# Swaps in a nanobody against the sheet face of CyaY

The nanobody covered a surface built mostly from β-strands on the iron donor protein CyaY from Burkholderiales. There, small alanines and glycines lay beside a leucine, an isoleucine and a tryptophan, with polar and charged residues around them.

Target sequence: MAHSDSPAQRLTLNDLDYHQRTHAILAAVEKHLDRWLEEDVVDIDSQRNGGLLELKLPGGSAIILNTQPPLQELWLACRAGGYHFACMADAAHPQGQWRDTKTGALFTEVLAQALSDQAGMALTLDLPQ

Starting nanobody: EVQLVESGGGLVQPGGSLRLSCAASGGTVSFIMMGWFRQAPGKEREFVAAIMGGDGSTAYADSVKGRFTISADNSKNTAYLQMNSLKPEDTAVYYCAKLDRSGLLDWGQGTLVTVSS

This is the structural model for those sequences.
């Protein structure tokens, strides 16, 4: 990355790979929520409708995750705003990482911050790419 | 206090069109996202369409893509769902939802759409 002559590049995934990666991300988020509830850390409910995942925070706020197959993006809507992520590759990550199309921020980090802000406690995530 | 009121539902023949409106009363006209969901008899509520407040980007369920169009008029604090080429499978109560800038998700009372010959 530091020695790359090319900037990170947006990948075009085949349809199956896009579907598998994005749905694995949604499933991993659901698994974190289940673990937090089981361990009495925080009670965040979720509801899944295909490629859309609604997270219901304590206090009544929400976070919405949504896949966008025609654009090959992953969207996040939360109290702080709306974000679009695309799969971006560089020399260090040739398979790609999901990064904000405007800022380059990692999806996992943006989501963890949104969850932490809206839950009122520090929460961390480990998500596939 | 914000309330969401849906309108525009009704009985229509297969192949017909309807336009649903969702007006938010009170509060600000700004939103993070507005969307439409539907619930058919005996089924779970499902996502239909959504629009982002910031850049106007839209998302659709696969079952309605190409037939339905969501839009918003921020000056009227209103979202619309244009439904074309309606099928009996589209019969449902349609609910509007708004994620406002405080992070709260509010729901309307619903409007019934019946597609039947």
């Amino acid at each position: 990355m530091a020695h790359s002559d090319s900037p990170a590049q947006r990948l075009t995934l085949n349809d199956l790979d896009y579907h598998q990666r994005t749905h694995a991300i949604l499933a991993a988020v659901e698994k974190h929520l289940d673990r937090w509830l089981e361990e009495d850390v925080v009670d965040i409910d979720s509801q899944r409708n295909g490629g859309l995942l609604e997270l219901k925070l304590p206090g009544g706020s929400a976070i919405i995750l949504n896949t966008q197959p025609p654009l090959q993006e992953l969207w996040l809507a939360c109290r702080a705003g709306g974000y679009h992520f695309a799969c971006m590759a560089d020399a260090a990550h040739p398979q790609g990482q999901w990064r904000d199309t405007k800022t380059g921020a990692l999806f996992t980090e943006v989501l963890a911050q949104a969850l932490s802000d809206q839950a009122g406690m520090a929460l961390t995530l480990d998500l596939p790419q | 206090e914000v309330q969401l009121v849906e309108s525009g539902g009704g009985l229509v023949q297969p192949g017909g069109s309807l336009r649903l409106s969702c007006a938010a009363s009170g509060g600000t006209v700004s939103f993070i996202m507005m969307g439409w969901f539907r619930q058919a008899p005996g089924k779970e509520r499902e996502f239909v369409a959504a629009i982002m407040g910031g850049d106007g980007s839209t998302a659709y369920a696969d079952s309605v893509k190409g037939r339905f169009t969501i839009s918003a008029d921020n000056s009227k604090n209103t979202a619309y769902l244009q439904m074309n080429s309606l099928k009996p499978e589209d019969t449902a109560v349609y609910y509007c939802a708004k994620l406002d800038r405080s992070g709260l998700l509010d729901w309307g009372q619903g409007t019934l759409v019946t597609v039947s010959s």

Nothing was tested at the bench: all structures and effects on binding are a model's predictions. Residues are numbered sequentially along each chain, not by an antibody scheme.

At the start, the binder's Ile32, Met33, Met52 and Leu99 gathered around target Ala77, and its CDR2 loop lay against target Trp75. In CDR3, binder Gly103 made a backbone hydrogen bond with target Ala62. Each variant was made from, and compared with, the best design up to that point, called the reference.

## Valine in place of Ile32

Valine in place of Ile32, in CDR1, left predicted binding about the same, and the reference was kept. Both side chains rested on target Ala77 and Gly81, suggesting that isoleucine's extra carbon added little here.

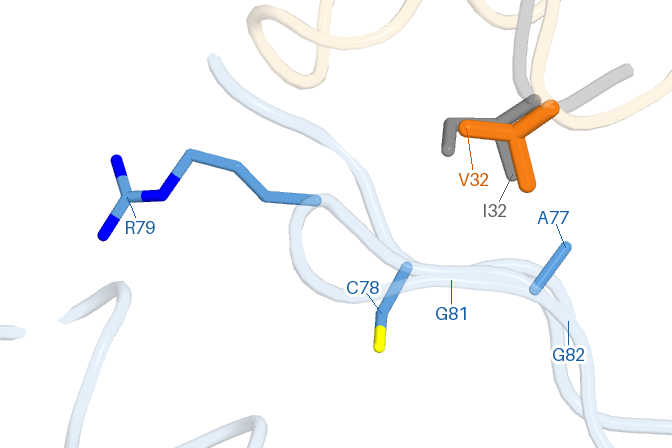
Valine (orange) in place of Ile32 (gray), with target residues including Ala77 and Gly81 in blue. Here and below, any dashes link polar atoms that lie close in one sampled model; only those that persist from model to model count as bonds in the text.

## Histidine in place of Gly103

Histidine in place of Gly103 was predicted to diminish binding greatly and was dropped. Glycine had bonded backbone to backbone with target Ala62, whereas the variant could not be placed reliably. So close an approach to a strand may leave little room for a side chain.

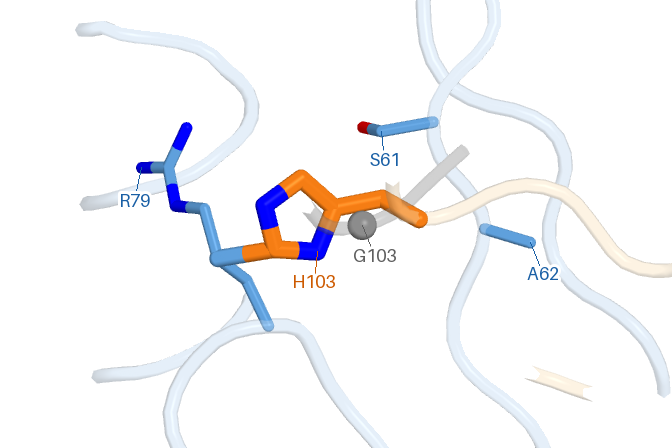
Histidine in place of Gly103, with target Ser61, Ala62 and Arg79.

## Glycine in place of Arg101, arginine in place of Leu105

With glycine in place of Arg101 and arginine in place of Leu105, both in CDR3, the modelled interaction got much weaker, so the reference stood. Leu105 had lain against target Glu54 and Ala62, while Arg101 only grazed target Arg79. No dependable pose emerged; lost nonpolar contact or a looser loop could be responsible.

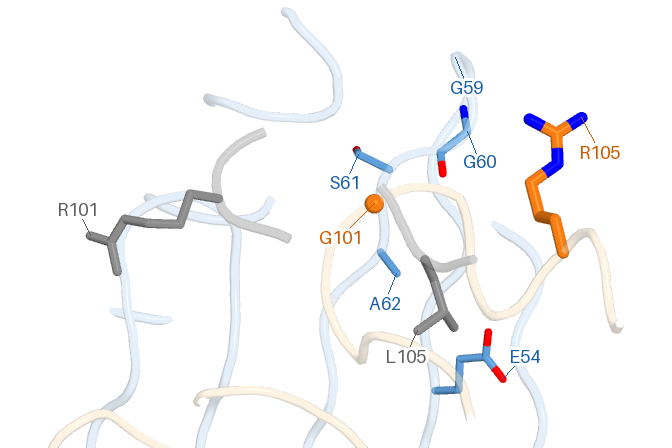
Glycine in place of Arg101 and arginine in place of Leu105, laid onto the earlier pose, with target Glu54, Ser61 and Ala62.

## Threonine in place of Ser30

Threonine in place of Ser30 was about level by the score and was not adopted. Neither residue at this CDR1 position kept a lasting contact with the target, so the added methyl probably had nothing to engage.

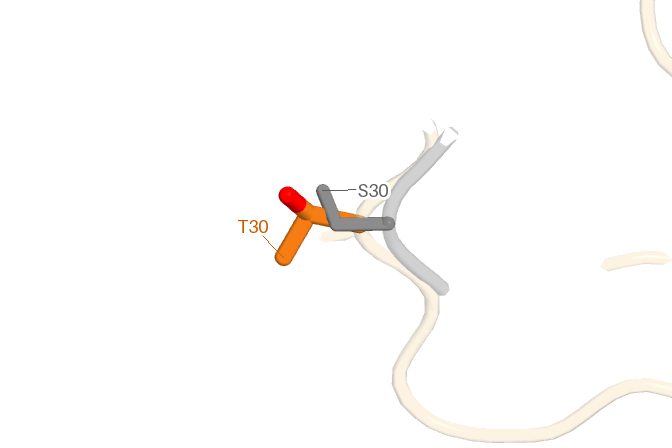
Threonine in place of Ser30, with no target residue near enough to draw.

## Leucine in place of Ile32

Leucine in place of Ile32 was inferior by the score and was set aside. Isoleucine had sat on target Ala77 and Gly81, but with leucine the binder's placement was uncertain. The two are isomers, which points to shape as the cause: leucine branches one carbon farther from the backbone.

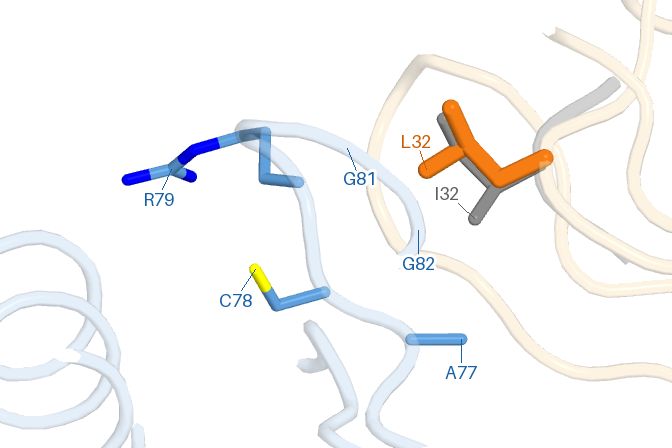
Leucine in place of Ile32, with target Ala77, Arg79 and Gly81.

## Leucine in place of Ile32, aspartate in place of Ser57

Leucine in place of Ile32 with aspartate in place of Ser57 was predicted to diminish binding sharply, and neither was kept. Ile32 had touched target Ala77 and Gly81, and Ser57, in CDR2, target Trp75. The variant had no settled pose. Burying a charge against the tryptophan may have added to leucine's cost.

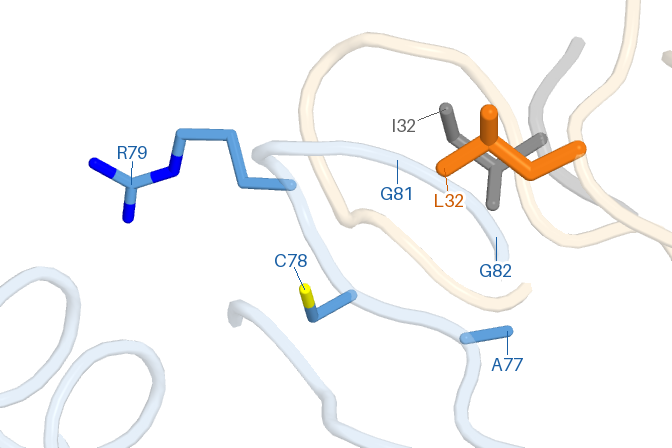
Leucine in place of Ile32, with target Ala77, Cys78 and Gly81.

## Phenylalanine in place of Leu99, tyrosine in place of Arg101

Phenylalanine in place of Leu99 with tyrosine in place of Arg101 was predicted to boost binding, and this CDR3 pair entered the reference. Leucine had contacted target Ala77, while phenylalanine also reached target Ala62, Ile64 and Cys78. Tyrosine skimmed target Arg79, as arginine had, and also Gly81. A flat ring plausibly covered the nonpolar patch more fully, although neither swap was tried alone.

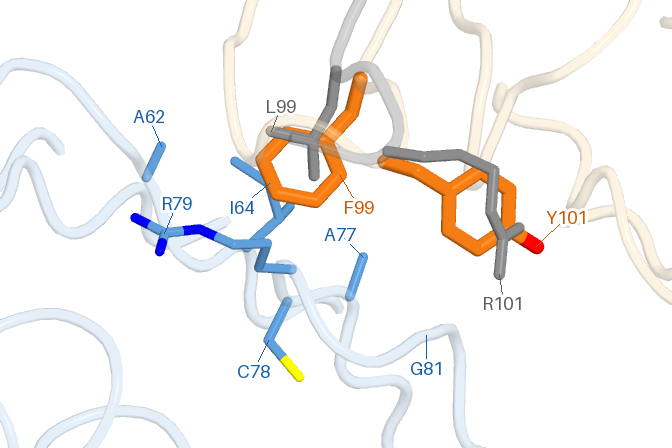
Phenylalanine in place of Leu99 and tyrosine in place of Arg101, with target Ala62, Ile64, Ala77, Cys78, Arg79 and Gly81.

## Arginine in place of Ser102

With arginine in place of Ser102, in CDR3, the modelled interaction got stronger, and the swap was carried forward. Serine had brushed target Arg79, and arginine brushed both Arg79 and Ser61. Elsewhere, binder Ile32 lost its contact with target Ala77. These small changes did not explain the gain.

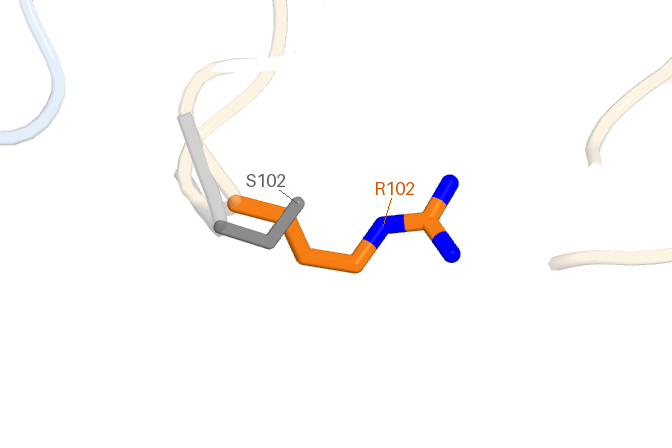
Arginine in place of Ser102, with no target residue near enough to draw.

## Leucine in place of Met52

Leucine in place of Met52, in CDR2, was far inferior by the score, so methionine stayed. Both residues lay against target Trp75 and Gly82, and the contacts alone did not account for the drop. Methionine's flexible, unbranched chain may have followed the surface beside the ring more closely.

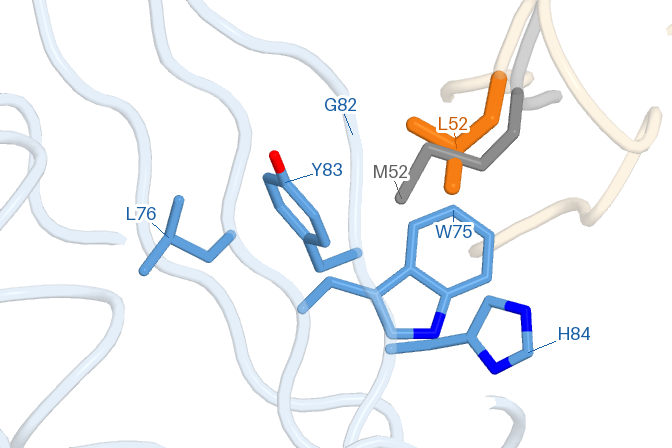
Leucine in place of Met52, with target Trp75, Gly82, Tyr83 and His84.

## Leucine in place of Ile32, with the altered CDR3

Leucine in place of Ile32, on the updated reference, was predicted to diminish binding greatly and was discarded. Isoleucine had by now been resting on target Arg79 and Gly81, and leucine again gave no reliable placement. The CDR3 swaps had apparently not made its shape acceptable.

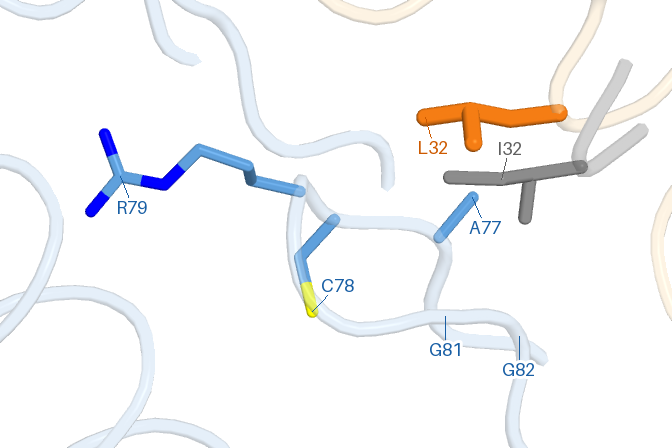
Leucine in place of Ile32, with target Ala77, Arg79 and Gly81.

## Leucines in place of Met52 and Asp55

With leucines in place of Met52 and Asp55, the modelled interaction got much weaker, and the reference was unchanged. Met52 had touched target Trp75 and Gly82. Asp55, also in CDR2, had made a hydrogen bond to target His84 and a salt bridge with target Lys102, neither of which a leucine side chain can form. The pose was unresolved, but Leu52 had been costly alone, so the second swap's share was unclear.

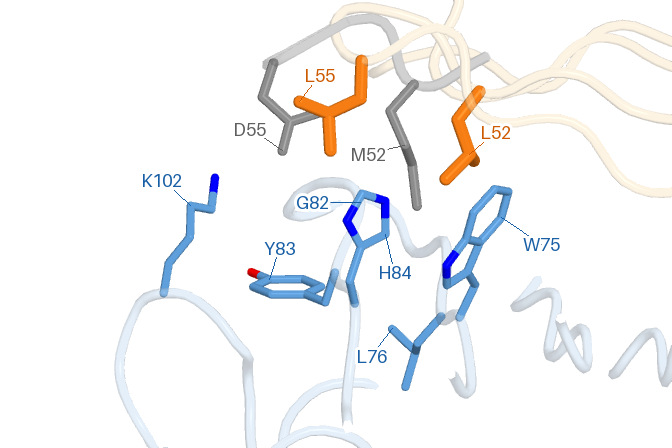
Leucines in place of Met52 and Asp55, with target Trp75, Gly82, His84 and Lys102.

## Valine in place of Ile32, with the altered CDR3

Valine in place of Ile32, on the updated reference, was superior by the score and was adopted. Isoleucine had contacted target Arg79 and Gly81, whereas valine sat on Ala77 and Gly81. Binder Met52 gained target His84, and binder Met33 lost target Ile64. The same swap had been neutral earlier, so the shorter side chain may have helped only once CDR3 had changed.

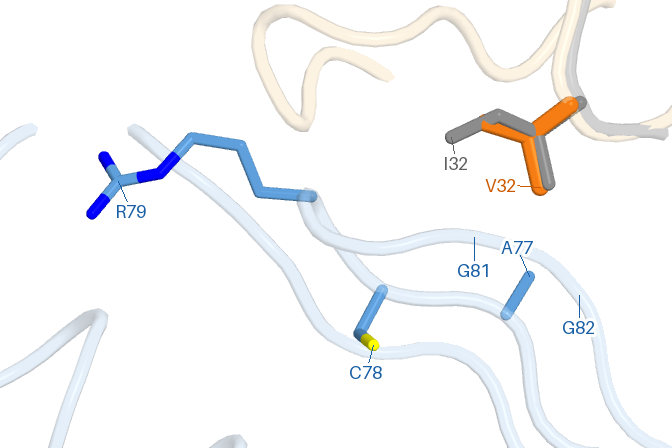
Valine in place of Ile32, with target Ala77, Arg79 and Gly81.

## Tryptophans in place of Ala50 and Phe99

Tryptophans in place of Ala50 and Phe99 were predicted to diminish binding severely and were dropped. Ala50, in CDR2, had just reached target Trp75, and Phe99 had covered target Ala62, Ile64, Ala77 and Cys78. The variant lacked a trustworthy pose, perhaps because one or both bulky rings overfilled the interface.

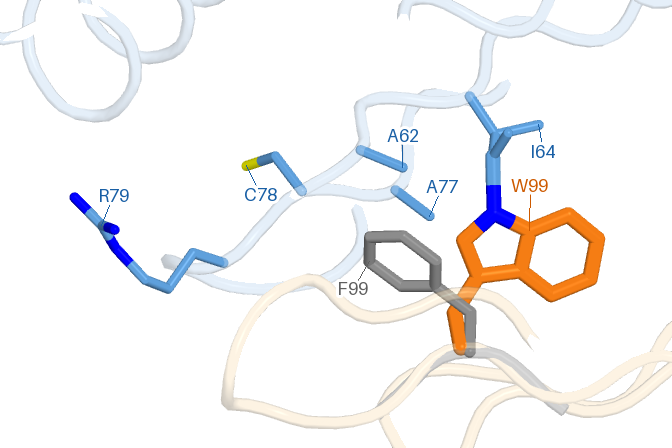
Tryptophan in place of Phe99, with target Ala62, Ile64, Ala77 and Cys78.

## Valine in place of Ala59, glutamate in place of Gly103

Valine in place of Ala59 with glutamate in place of Gly103 was far inferior by the score and was not kept. Ala59, in CDR2, had nestled against target Gln68 and Trp75, and Gly103 had bonded to target Ala62. The binder's position became uncertain. Losing glycine might have sufficed, as with histidine, though valine may also have crowded its site.

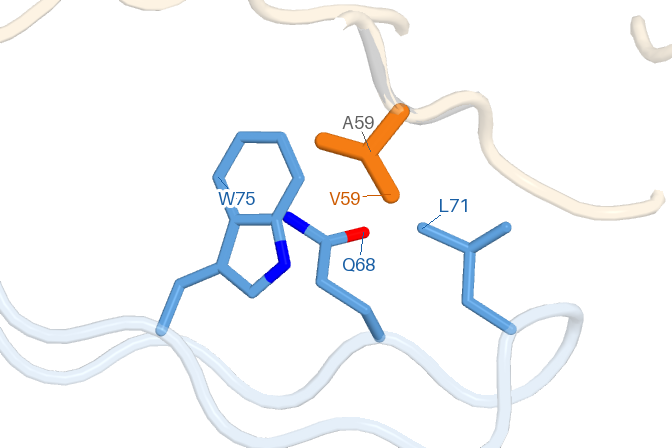
Valine in place of Ala59, laid onto the earlier pose, with target Gln68, Leu71 and Trp75.

## Glutamate in place of Asp55, valine in place of Leu105

With glutamate in place of Asp55 and valine in place of Leu105, the modelled interaction got far weaker, and the reference stood. Asp55 had engaged target His84 and Lys102, and Leu105 target Glu54; the variant could not be positioned with confidence. Charge and nonpolar character were preserved, so length or shape probably mattered at one site or both.

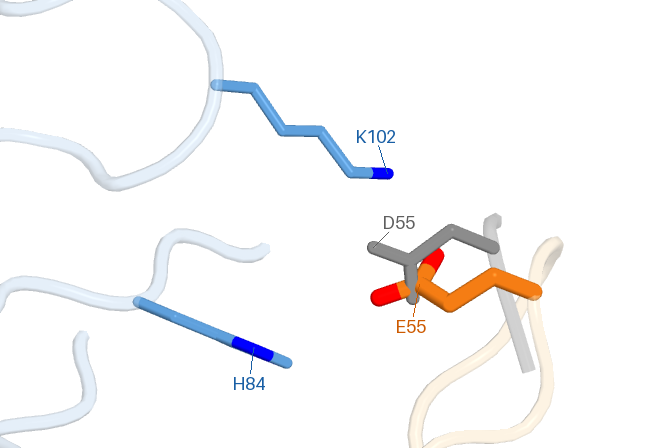
Glutamate in place of Asp55, with target His84 and Lys102.

## Serine in place of Asp55, arginine in place of Leu104

Serine in place of Asp55 with arginine in place of Leu104 was predicted to diminish binding greatly and was set aside. Serine only grazed target His84, without the hydrogen bond or the salt bridge to target Lys102. In CDR3, Leu104 had skimmed target Gly60 and Ser61, while arginine found no regular partner.

Binder Ser57 also lost its hydrogen bond to target His84, and binder Met52 its contact with target Tyr83. Binder Met33 moved from target Trp75 to Ile64, and binder Lys65 met target Pro70. Aspartate may have been steadying CDR2, though the pair left that unproven.

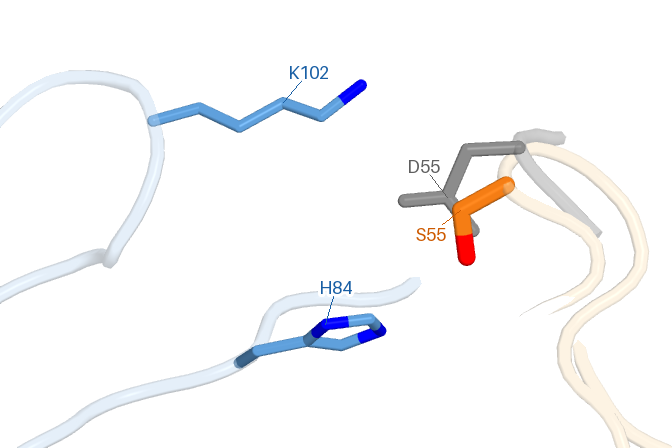
Serine in place of Asp55, with target His84 and Lys102.

## Tyrosine in place of Ala59, aspartate in place of Gly103

Tyrosine in place of Ala59 with aspartate in place of Gly103 was greatly inferior by the score and was discarded. Alanine had fitted against target Gln68 and Trp75, and glycine against the backbone of target Ala62. No clear pose was found, again consistent with limited room at either position or both.

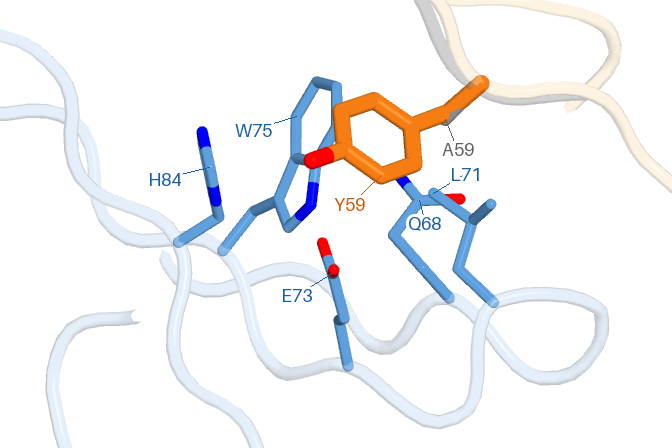
Tyrosine in place of Ala59, laid onto the earlier pose, with target Gln68, Leu71, Glu73, Trp75 and His84.

## Glutamine in place of Tyr101, serine in place of Leu104

With glutamine in place of Tyr101 and serine in place of Leu104, the modelled interaction got weaker, and the reference was retained. Tyrosine had lightly touched target Arg79, Ala80 and Gly81, of which glutamine kept only Arg79. Serine lost leucine's faint contact with target Gly60 and Ser61, although binder Phe99 gained target Ile63. Light coverage by larger, less polar side chains may therefore have been useful.

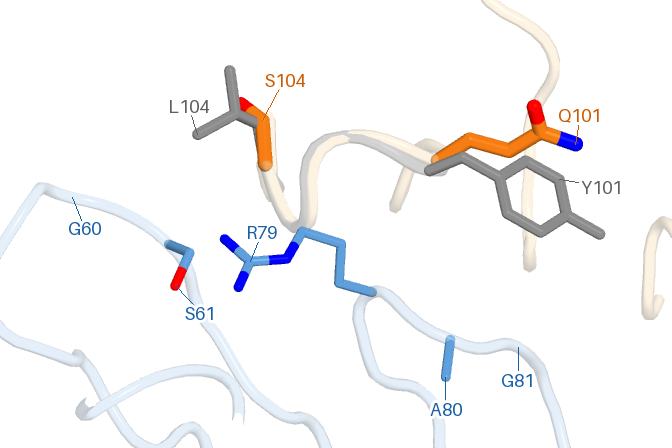
Glutamine in place of Tyr101 and serine in place of Leu104, with target Gly60, Ser61, Arg79, Ala80 and Gly81.

## The final design

The best design carried valine in place of Ile32, phenylalanine in place of Leu99, tyrosine in place of Arg101 and arginine in place of Ser102. It was far superior to the start by the score, and its interface was predicted with confidence.

Final nanobody: EVQLVESGGGLVQPGGSLRLSCAASGGTVSFVMMGWFRQAPGKEREFVAAIMGGDGSTAYADSVKGRFTISADNSKNTAYLQMNSLKPEDTAVYYCAKFDYRGLLDWGQGTLVTVSS

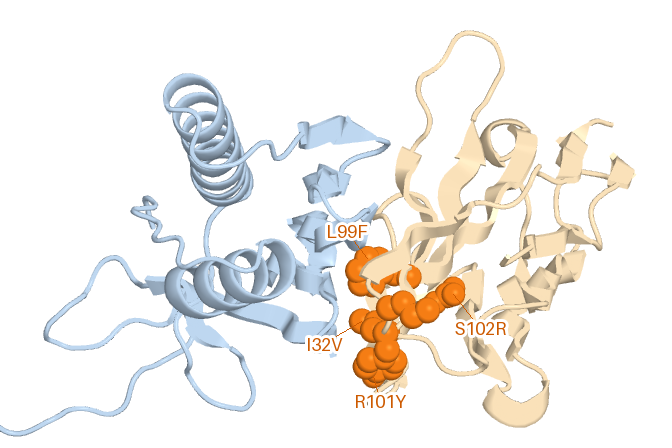
The whole final complex, with the target pale blue, the binder pale orange and side chains that differ from the start as orange spheres.

## What CyaY wants from a binder

The predictions favored close nonpolar packing around target Ala77, from binder Phe99 and a small β-branched residue at 32, best valine once CDR3 had changed. Phe99 was favored jointly with Tyr101, and Arg102 helped for no evident structural reason.

Against target Trp75, they favored flexible methionine at binder position 52, with small Ser57 and Ala59 retained and Met33 alongside. Binder Asp55 supplied a short acidic side chain for target His84 and Lys102, Gly103 a backbone bond to target Ala62, and Leu105 packing against target Glu54. The binder's framework, never varied, added Phe37 on target Leu52 and backbone bonds from Arg45 and Phe47 to target Gly50.

The clearest things to avoid, by prediction, were leucine at binder position 32 or 52 and histidine at 103. Larger residues at 50 and 59, tryptophan at 99, acids at 57 and 103, and replacements of Asp55, Tyr101, Leu104 or Leu105 were also disfavored, but were tried only in pairs, so their individual costs remained uncertain.